Client: The target is the polymerase beta nucleotidyltransferase domain-containing protein, from Bacteria.
Target: MDISKCANYLKDKEKRKIWEREKIRRKAMAKLSLLNKILSNFSEVKKAYIFGSIIKEGKFRENSDIDIALEGKVKGDYFLIWSELEEKLNEGVDLRILNSGVTSQIIKKEGKLIYERRN
Starting antibody Fv, heavy chain (H:) and light chain (L:), each numbered sequentially: VH: EVQLVESGGGLIQPGGSLRLSCSASEFTRKMFFLTWVRQAPGKGLEWVSIIYKSGRANYADSVKGRFSISRDDSRNTLYLQMNSLRAEDTAVYYCARRGSVSKENPSVDFKFIWGQGTMVTVSS VL: QSALTQPPSASGSPGQSVTISCTGTRSEDNWELPVSWYQQHPGKAPKLIISEGSKRPSGVPARFSGSKSGNRASLTVSGLQTEDEADYYCSSFLNSQRRLVFGTGTKVTVL

Modelled complex:
Amino acid sequence: MDISKCANYLKDKEKRKIWEREKIRRKAMAKLSLLNKILSNFSEVKKAYIFGSIIKEGKFRENSDIDIALEGKVKGDYFLIWSELEEKLNEGVDLRILNSGVTSQIIKKEGKLIYERRN
Amino acid sequence: EVQLVESGGGLIQPGGSLRLSCSASEFTRKMFFLTWVRQAPGKGLEWVSIIYKSGRANYADSVKGRFSISRDDSRNTLYLQMNSLRAEDTAVYYCARRGSVSKENPSVDFKFIWGQGTMVTVSS
Amino acid sequence: QSALTQPPSASGSPGQSVTISCTGTRSEDNWELPVSWYQQHPGKAPKLIISEGSKRPSGVPARFSGSKSGNRASLTVSGLQTEDEADYYCSSFLNSQRRLVFGTGTKVTVL
């Protein structure tokens, strides 16, 4: 067997695996265009960030949740907002409310701001 | 207005299996999640398992690998398959629902609704 | 694996006020979610009395109120009545673990 043919086969197989993983992430990212419309209906939401695997190439899988963090006085509306996001996005959502803790500081630094109320 | 009724409890020996059911008048797109919560005699409430609208599930560590939650939206029924039962699983099992209770205003009336419970006794 | 601690009991005479605490014990993120309160009479299923921190469902008497300060949530029953004698549980959704947690429970006795 030609060693060059085996090497080319393995290279092509790896490229297809990378493309297939990224296709899932791109589909989910495309749905996030809806966030502005969804979140604008909740006046207490000031900002929203996405973070985690959804913003990392090759890391988002079919069973992954979209990680979303909210800034605002939204604790009383938590389940309503979560329900609207999952329903309208048709994706699993891991919804967090930002506070002063370390995890929230990391999300603000490393996440992507995707919604900000202008009023 | 939404009512939940559990069934399938009973007496079983250790190592046995039971399947609990929870029937509702409506499980549909207005709900957020369904959950099982148990209460051992004389003890407090303990969360067991949850299933979301998306079909994703999670389990308490004490039951993971032994219990399986599922739902059938066409029958408005939630299930808990309990395998490898132990004496510590003895409890009243409640199903509960977080979701809309209003037909007129479903996006503003979200409540946590409980069933009446079904007793599971695991004893030799 | 309980993350919420309550006193095991509380008591008061009719007409007095009783306050029950609910304190988080771990995880810096778990406490930021709304806390709900449930009432349970013997042999009955729990009933929601305070939703998402301080919201009172239709049909729940105004003498029940909820509040939060820091890592502590509180349920206050003012104007205590004999039917308020029951077990009370706080509950929250643990954000980082995507699961429900219940408090250890408080038995309220009306003297």
No binder discussed here has been made or tested; the structures and the binding effects alike are predictions.

Client: The first mutant carries two replacements, H:Ser102→Lys in CDR-H3 and L:Asn95→Asp in CDR-L3. How does it compare with the start?

Consultant: It is more likely to bind, by the model, and becomes the best design so far. H:Ser102 has no lasting contact with the target, whereas H:Lys102 forms a salt bridge with target Glu87. That partly replaces an older link, because H:Lys53 loses its own salt bridge to the same glutamate. In the light chain, L:Asn95 hydrogen-bonds to target Tyr78 and lies against target Arg96. L:Asp95 still rests on Tyr78, and its side chain now hydrogen-bonds to the backbone of target Ile97. A likely reason for the gain is charge: lysine suits an acidic neighbor, and aspartate suits a region containing an arginine. The two replacements come together, so neither can claim the credit.

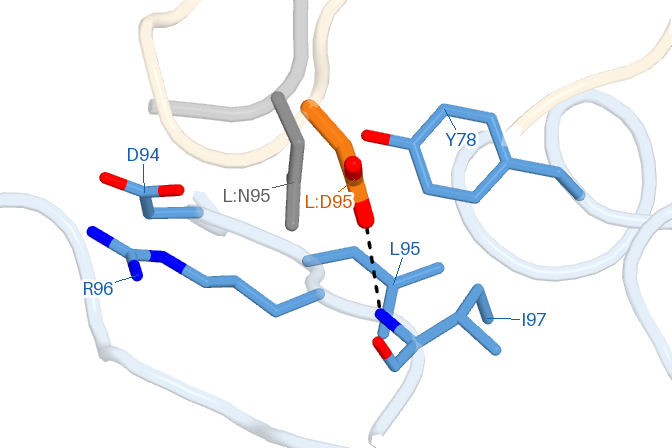
Close-up of L:Asn95→Asp, with the old side chain in gray, the new one in orange and target residues Tyr78, Asp94, Leu95, Arg96 and Ile97 in blue. Here and below, any dashes link polar atoms that lie close in one sampled model; the text follows the consensus of the predictions, so the two can differ.

Client: Next come L:Ser96→Leu and L:Arg98→Phe, both in CDR-L3. What happens?

Consultant: This mutant is predicted to bind far worse, so the best design so far stands. Before the change, L:Ser96 only brushes target Arg96, but L:Arg98 lies against target Trp82 and Asp94 and forms a salt bridge with Asp94. With both replacements, the model cannot place the complex with confidence, so there are no new contacts to read. Phenylalanine could still meet a tryptophan, but it has no charge to offer Asp94, which probably matters. The share due to L:Leu96 remains unknown.

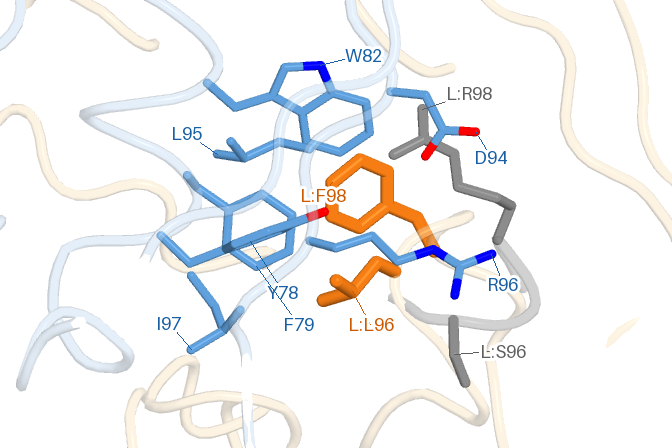
Close-up of L:Arg98→Phe and L:Ser96→Leu, laid onto the earlier design's pose, near target residues Tyr78, Trp82, Asp94, Leu95, Arg96 and Ile97.

Client: What about H:Lys102→Phe in CDR-H3 combined with L:Ser96→Gln in CDR-L3?

Consultant: The pair is expected to hurt binding, though less drastically than the previous one, and is not kept. H:Lys102 has its salt bridge with target Glu87; H:Phe102 finds no stable partner. L:Gln96 does gain something, a side-chain hydrogen bond to the backbone of target Ile97. The whole pose shifts as well: H:Phe32 leaves target Phe79 and Trp82, and H:Val101 leaves target Leu80, while H:Phe33 picks up Trp82. Losing a positive charge beside an acidic residue is a plausible part of the problem, but the shift and the paired replacement blur the cause.

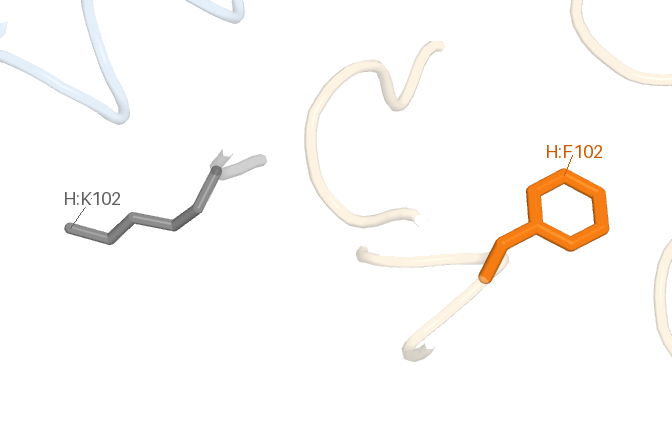
Close-up of H:Lys102→Phe, with the old binder laid onto the new pose and no target residue close enough to be drawn.

Client: Now a single replacement, L:Asp95→Trp in CDR-L3, at a position already changed once.

Consultant: It is a far poorer predicted binder, and the aspartate stays. L:Asp95 rests on target Tyr78 and hydrogen-bonds through its side chain to the backbone of target Ile97. With tryptophan there, the predicted complex is no longer reliable. The replacement is alone, so the loss belongs to this position. Tryptophan is much larger and carries no negative charge, and either difference could be to blame.

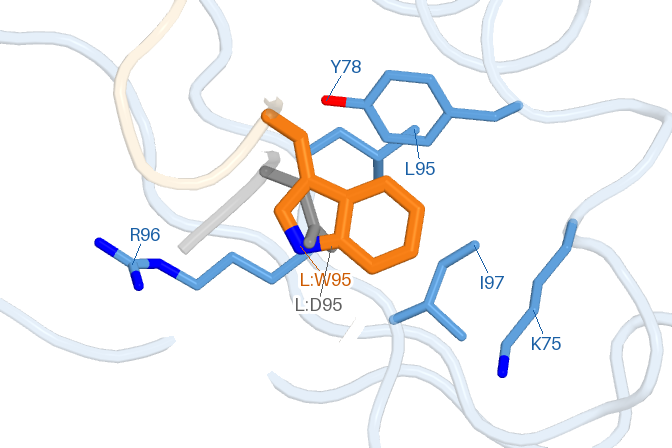
Close-up of L:Asp95→Trp near target residues Lys75, Tyr78, Leu95, Arg96 and Ile97.

Client: The next mutant has H:Phe32→Trp in CDR-H1 and H:Val101→Leu in CDR-H3. Do they help?

Consultant: No, the mutant is far less likely to bind, by the model, and the best design so far is unchanged. H:Phe32 sits against target Phe79, Trp82 and Ser83. H:Val101 covers target Leu80, and its backbone hydrogen-bonds to Ser83. Both replacements keep a nonpolar character but add bulk, and the model loses its confident pose. Crowding is a reasonable suspicion, although the data cannot say at which of the two positions.

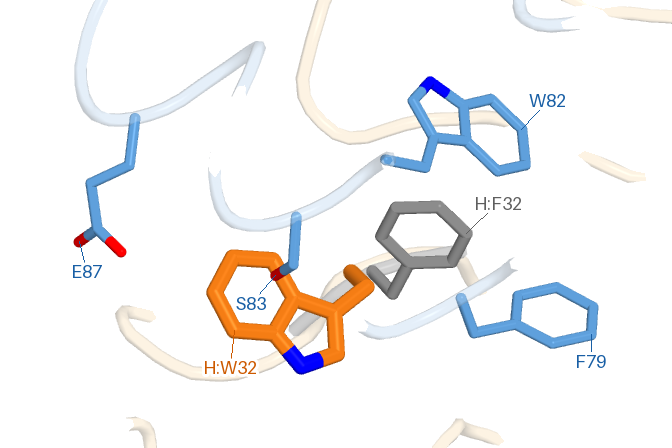
Close-up of H:Phe32→Trp, laid onto the earlier design's pose, near target residues Phe79, Trp82, Ser83 and Glu87.

Client: And H:Tyr52→Ile in CDR-H2 together with H:Glu104→Tyr in CDR-H3?

Consultant: Binding is predicted to be far worse, and neither replacement is carried forward. H:Tyr52 lies against target Trp82, while H:Glu104 sits near target Glu84, a meeting of like charges. Removing that repulsion might look attractive, yet the combined mutant has no dependable pose. Isoleucine lacks the aromatic ring that tyrosine presents to the tryptophan, which may explain some of the loss. H:Glu104→Tyr is never isolated, so its own effect stays open.

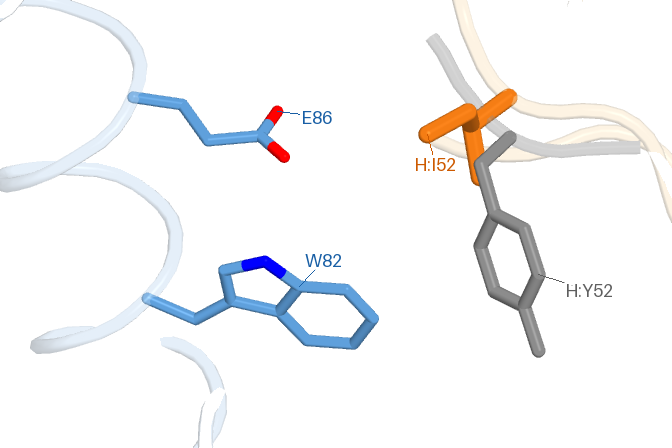
Close-up of H:Tyr52→Ile, laid onto the earlier design's pose, near target residues Trp82 and Glu86.

Client: Turning to CDR-L1, what do L:Glu32→Leu and L:Leu33→Glu do as a pair?

Consultant: They are expected to hurt badly, and the best design so far remains in place. L:Glu32 hydrogen-bonds to target Asn99, and L:Leu33 rests on target Tyr78. The mutant in effect exchanges the two side chains, and the modelled complex becomes uncertain. A likely factor is polarity: leucine cannot make the glutamate's side-chain hydrogen bond, and a charged glutamate is a poor stand-in for leucine against an aromatic ring. The pair does not show which loss weighs more.

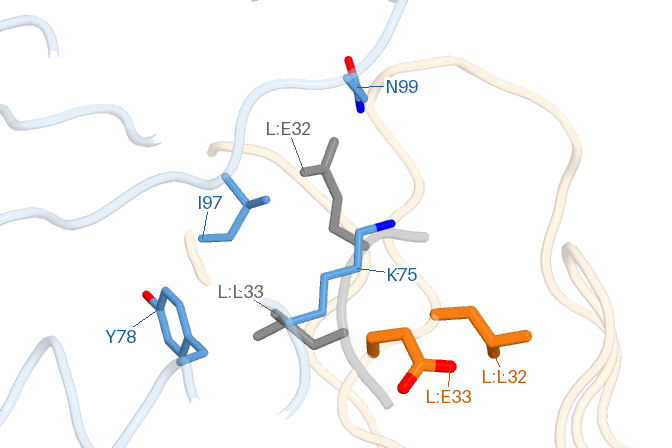
Close-up of L:Leu33→Glu and L:Glu32→Leu, laid onto the earlier design's pose, near target residues Lys75, Tyr78, Ile97 and Asn99.

Client: Consider H:Lys53→Arg in CDR-H2 with H:Phe110→Val in CDR-H3.

Consultant: This is a better predicted binder, and it becomes the best design so far. The contacts give only a thin explanation. H:Lys53 lies at the edge of target Glu86; H:Arg53 keeps the positive charge and grazes both Glu86 and Glu87. Position H:110 has no stable target contact before or after. Elsewhere, H:Lys103 settles against target Glu84 and L:Asp95 against target Arg96, but H:Lys102 loses its salt bridge with Glu87. The credit cannot be divided between the two replacements.

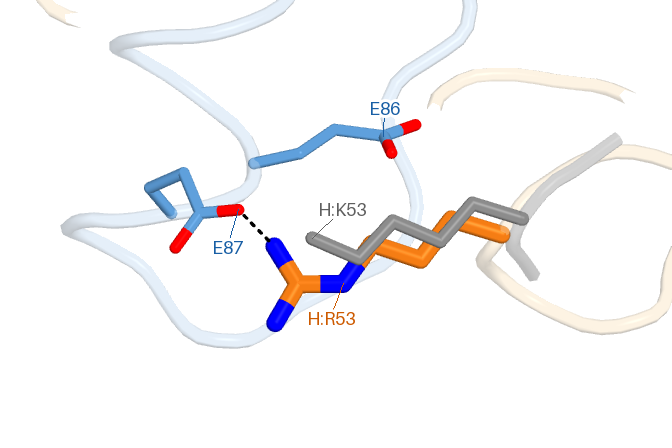
Close-up of H:Lys53→Arg near target residues Glu86 and Glu87.

Client: Position H:32 in CDR-H1 comes up again, this time as H:Phe32→Leu alone.

Consultant: It is predicted to bind far better, and the leucine is carried forward. Oddly, the direct contacts do not change: phenylalanine and leucine both lie against target Phe79, Trp82 and Ser83. Around them, H:Phe33 gains contact with Trp82, while H:Arg56 gives up its salt bridge with target Asp65 and L:Arg98 moves off Trp82. That list alone does not account for so large a gain. One possible reading is that this spot favors a smaller nonpolar side chain, which also fits the poor result of the mutant containing tryptophan here.

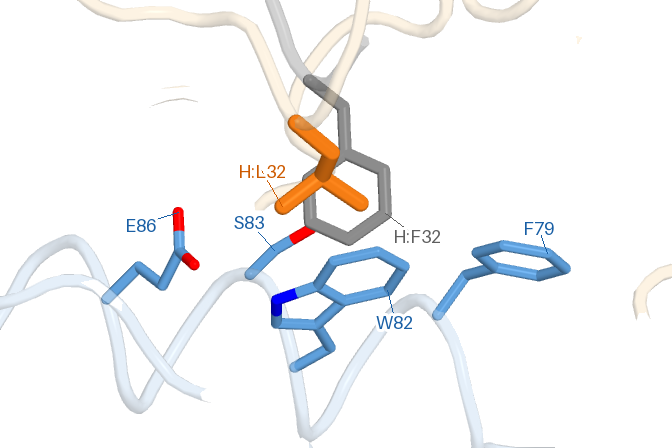
Close-up of H:Phe32→Leu near target residues Phe79, Trp82, Ser83 and Glu86.

Client: What does L:Leu33→Asn in CDR-L1 do by itself?

Consultant: It is a far poorer predicted binder, so leucine stays. L:Leu33 lies against target Lys75 and Tyr78, and with asparagine the model finds no trustworthy arrangement. Here the effect is isolated. Asparagine is polar where leucine is greasy, which probably suits the face of Tyr78 less well.

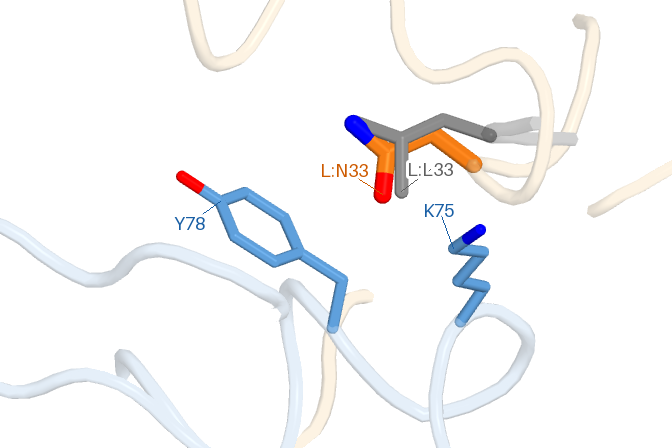
Close-up of L:Leu33→Asn, laid onto the earlier design's pose, near target residues Lys75 and Tyr78.

Client: And H:Ser100→Val in CDR-H3?

Consultant: Predicted binding is about the same, so the replacement is not adopted. H:Ser100 just reaches target Ser83, whereas H:Val100 sits firmly against it, and neighboring H:Val101 adds contact with target Phe79. In exchange, H:Lys103 loses its contact with target Phe42 and its backbone hydrogen bond to Glu84, and H:Glu104 moves away from Glu84. Gains and losses may simply offset each other.

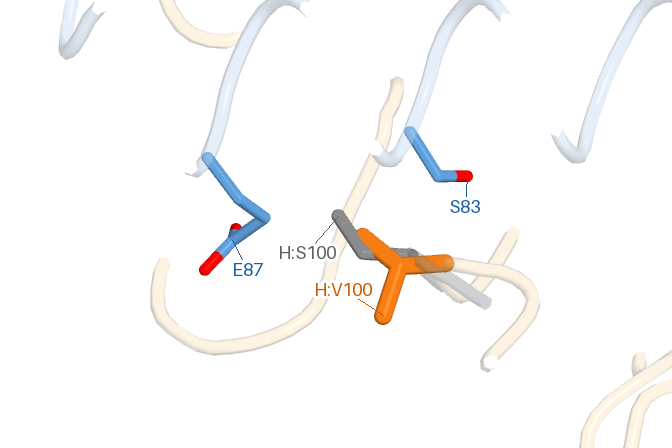
Close-up of H:Ser100→Val near target residues Ser83 and Glu87.

Client: How about H:Val108→Tyr, also in CDR-H3?

Consultant: The model expects essentially no change, and the best design so far is kept. Neither valine nor tyrosine has a lasting contact with the target at this position, which is consistent with the flat result.

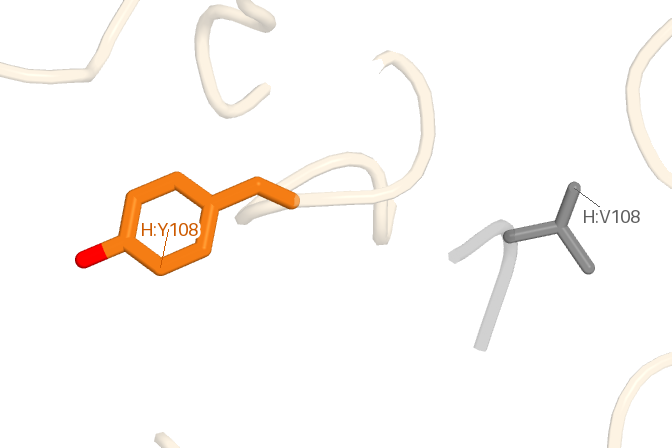
Close-up of H:Val108→Tyr, with the old binder laid onto the new pose and no target residue close enough to be drawn.

Client: Now L:Leu33→Asn returns, joined by L:Arg98→Leu in CDR-L3.

Consultant: The mutant is far less likely to bind, by the model, and is dropped. L:Leu33 again gives up its place against target Lys75 and Tyr78. L:Arg98 has more to lose: salt bridges with target Asp65 and Asp94, and a side-chain hydrogen bond to the backbone of Val93. Leucine can make none of these, and the pose is again unreliable. Still, L:Leu33→Asn is already predicted to be very harmful alone, so the added cost of L:Arg98→Leu cannot be measured here.

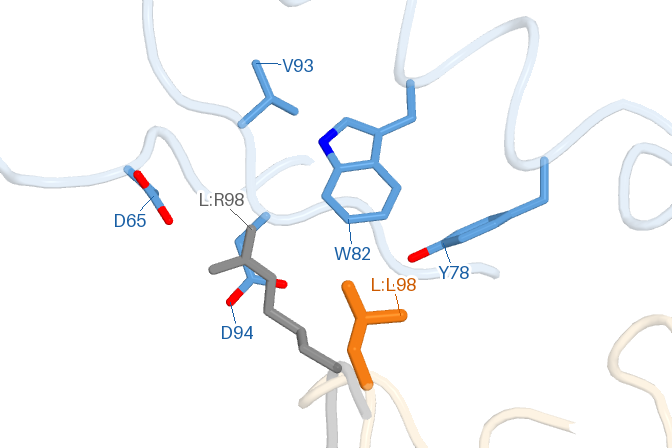
Close-up of L:Arg98→Leu, laid onto the earlier design's pose, near target residues Asp65, Tyr78, Trp82, Val93 and Asp94.

Client: Finally, H:Ser100→Val in CDR-H3 is paired with L:Asp29→Pro in CDR-L1.

Consultant: The pair is predicted to bind about as well as the best design so far, which therefore stays. H:Val100 again sits against target Ser83 and H:Val101 again gains Phe79, while H:Lys103 loses Phe42 and its backbone hydrogen bond to Glu84. L:29 has no stable target contact as either aspartate or proline, so a neutral result is unsurprising.

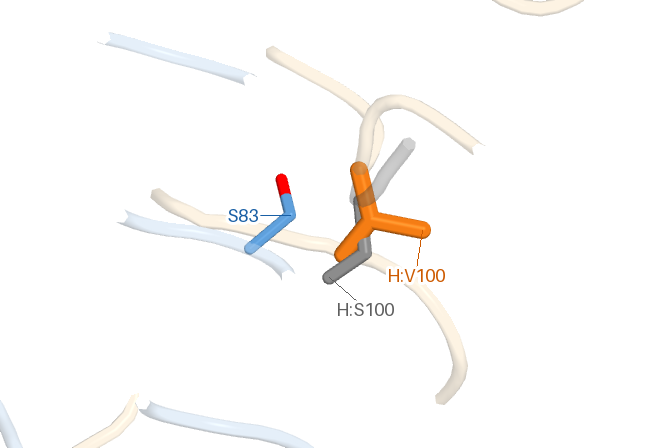
Close-up of H:Ser100→Val near target residue Ser83.

Client: Which design comes out on top overall, and what does it teach about this target?

Consultant: The best is the mutant that gained H:Phe32→Leu, which also carries H:Ser102→Lys, H:Lys53→Arg, H:Phe110→Val and L:Asn95→Asp. It is predicted to bind far better than the start.
Final antibody Fv: VH: EVQLVESGGGLIQPGGSLRLSCSASEFTRKMLFLTWVRQAPGKGLEWVSIIYRSGRANYADSVKGRFSISRDDSRNTLYLQMNSLRAEDTAVYYCARRGSVKKENPSVDVKFIWGQGTMVTVSS VL: QSALTQPPSASGSPGQSVTISCTGTRSEDNWELPVSWYQQHPGKAPKLIISEGSKRPSGVPARFSGSKSGNRASLTVSGLQTEDEADYYCSSFLDSQRRLVFGTGTKVTVL

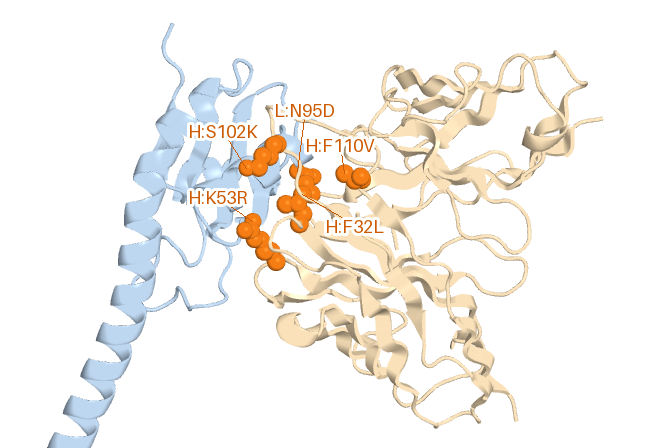
The whole final complex, with the target in pale blue, the binder in pale orange and the side chains that differ from the start as orange spheres.

Client: So what does this target want from a binder?

Consultant: The predictions favor a nonpolar center with matched charges around it. Target Tyr78, Phe79, Leu80 and Trp82 form that center. Facing it, H:32 favors leucine over phenylalanine, and tryptophan looks risky, though it was seen only alongside another replacement. L:33 should stay leucine: asparagine alone is very harmful, and glutamate fares badly in a pair. H:Tyr52 is worth keeping against Trp82, with less certainty.

Around the center, charge matters. L:95 favors aspartate, near target Arg96, and tryptophan there should be avoided. L:Arg98 meets target Asp65 and Asp94, and both mutants that replace it with a nonpolar residue do far worse, though never in isolation. Positive side chains at H:53 and H:102 suit target Glu86 and Glu87; in the final model H:Lys102 again holds its salt bridge with Glu87. Support for both is indirect, since each was changed only in pairs.

H:100 and H:108 tolerate the replacements seen here, as does L:29 in its one pairing, so they offer little leverage. The predictions favor protecting the central contacts and the charge pairs first, and avoiding extra bulk or misplaced polarity there.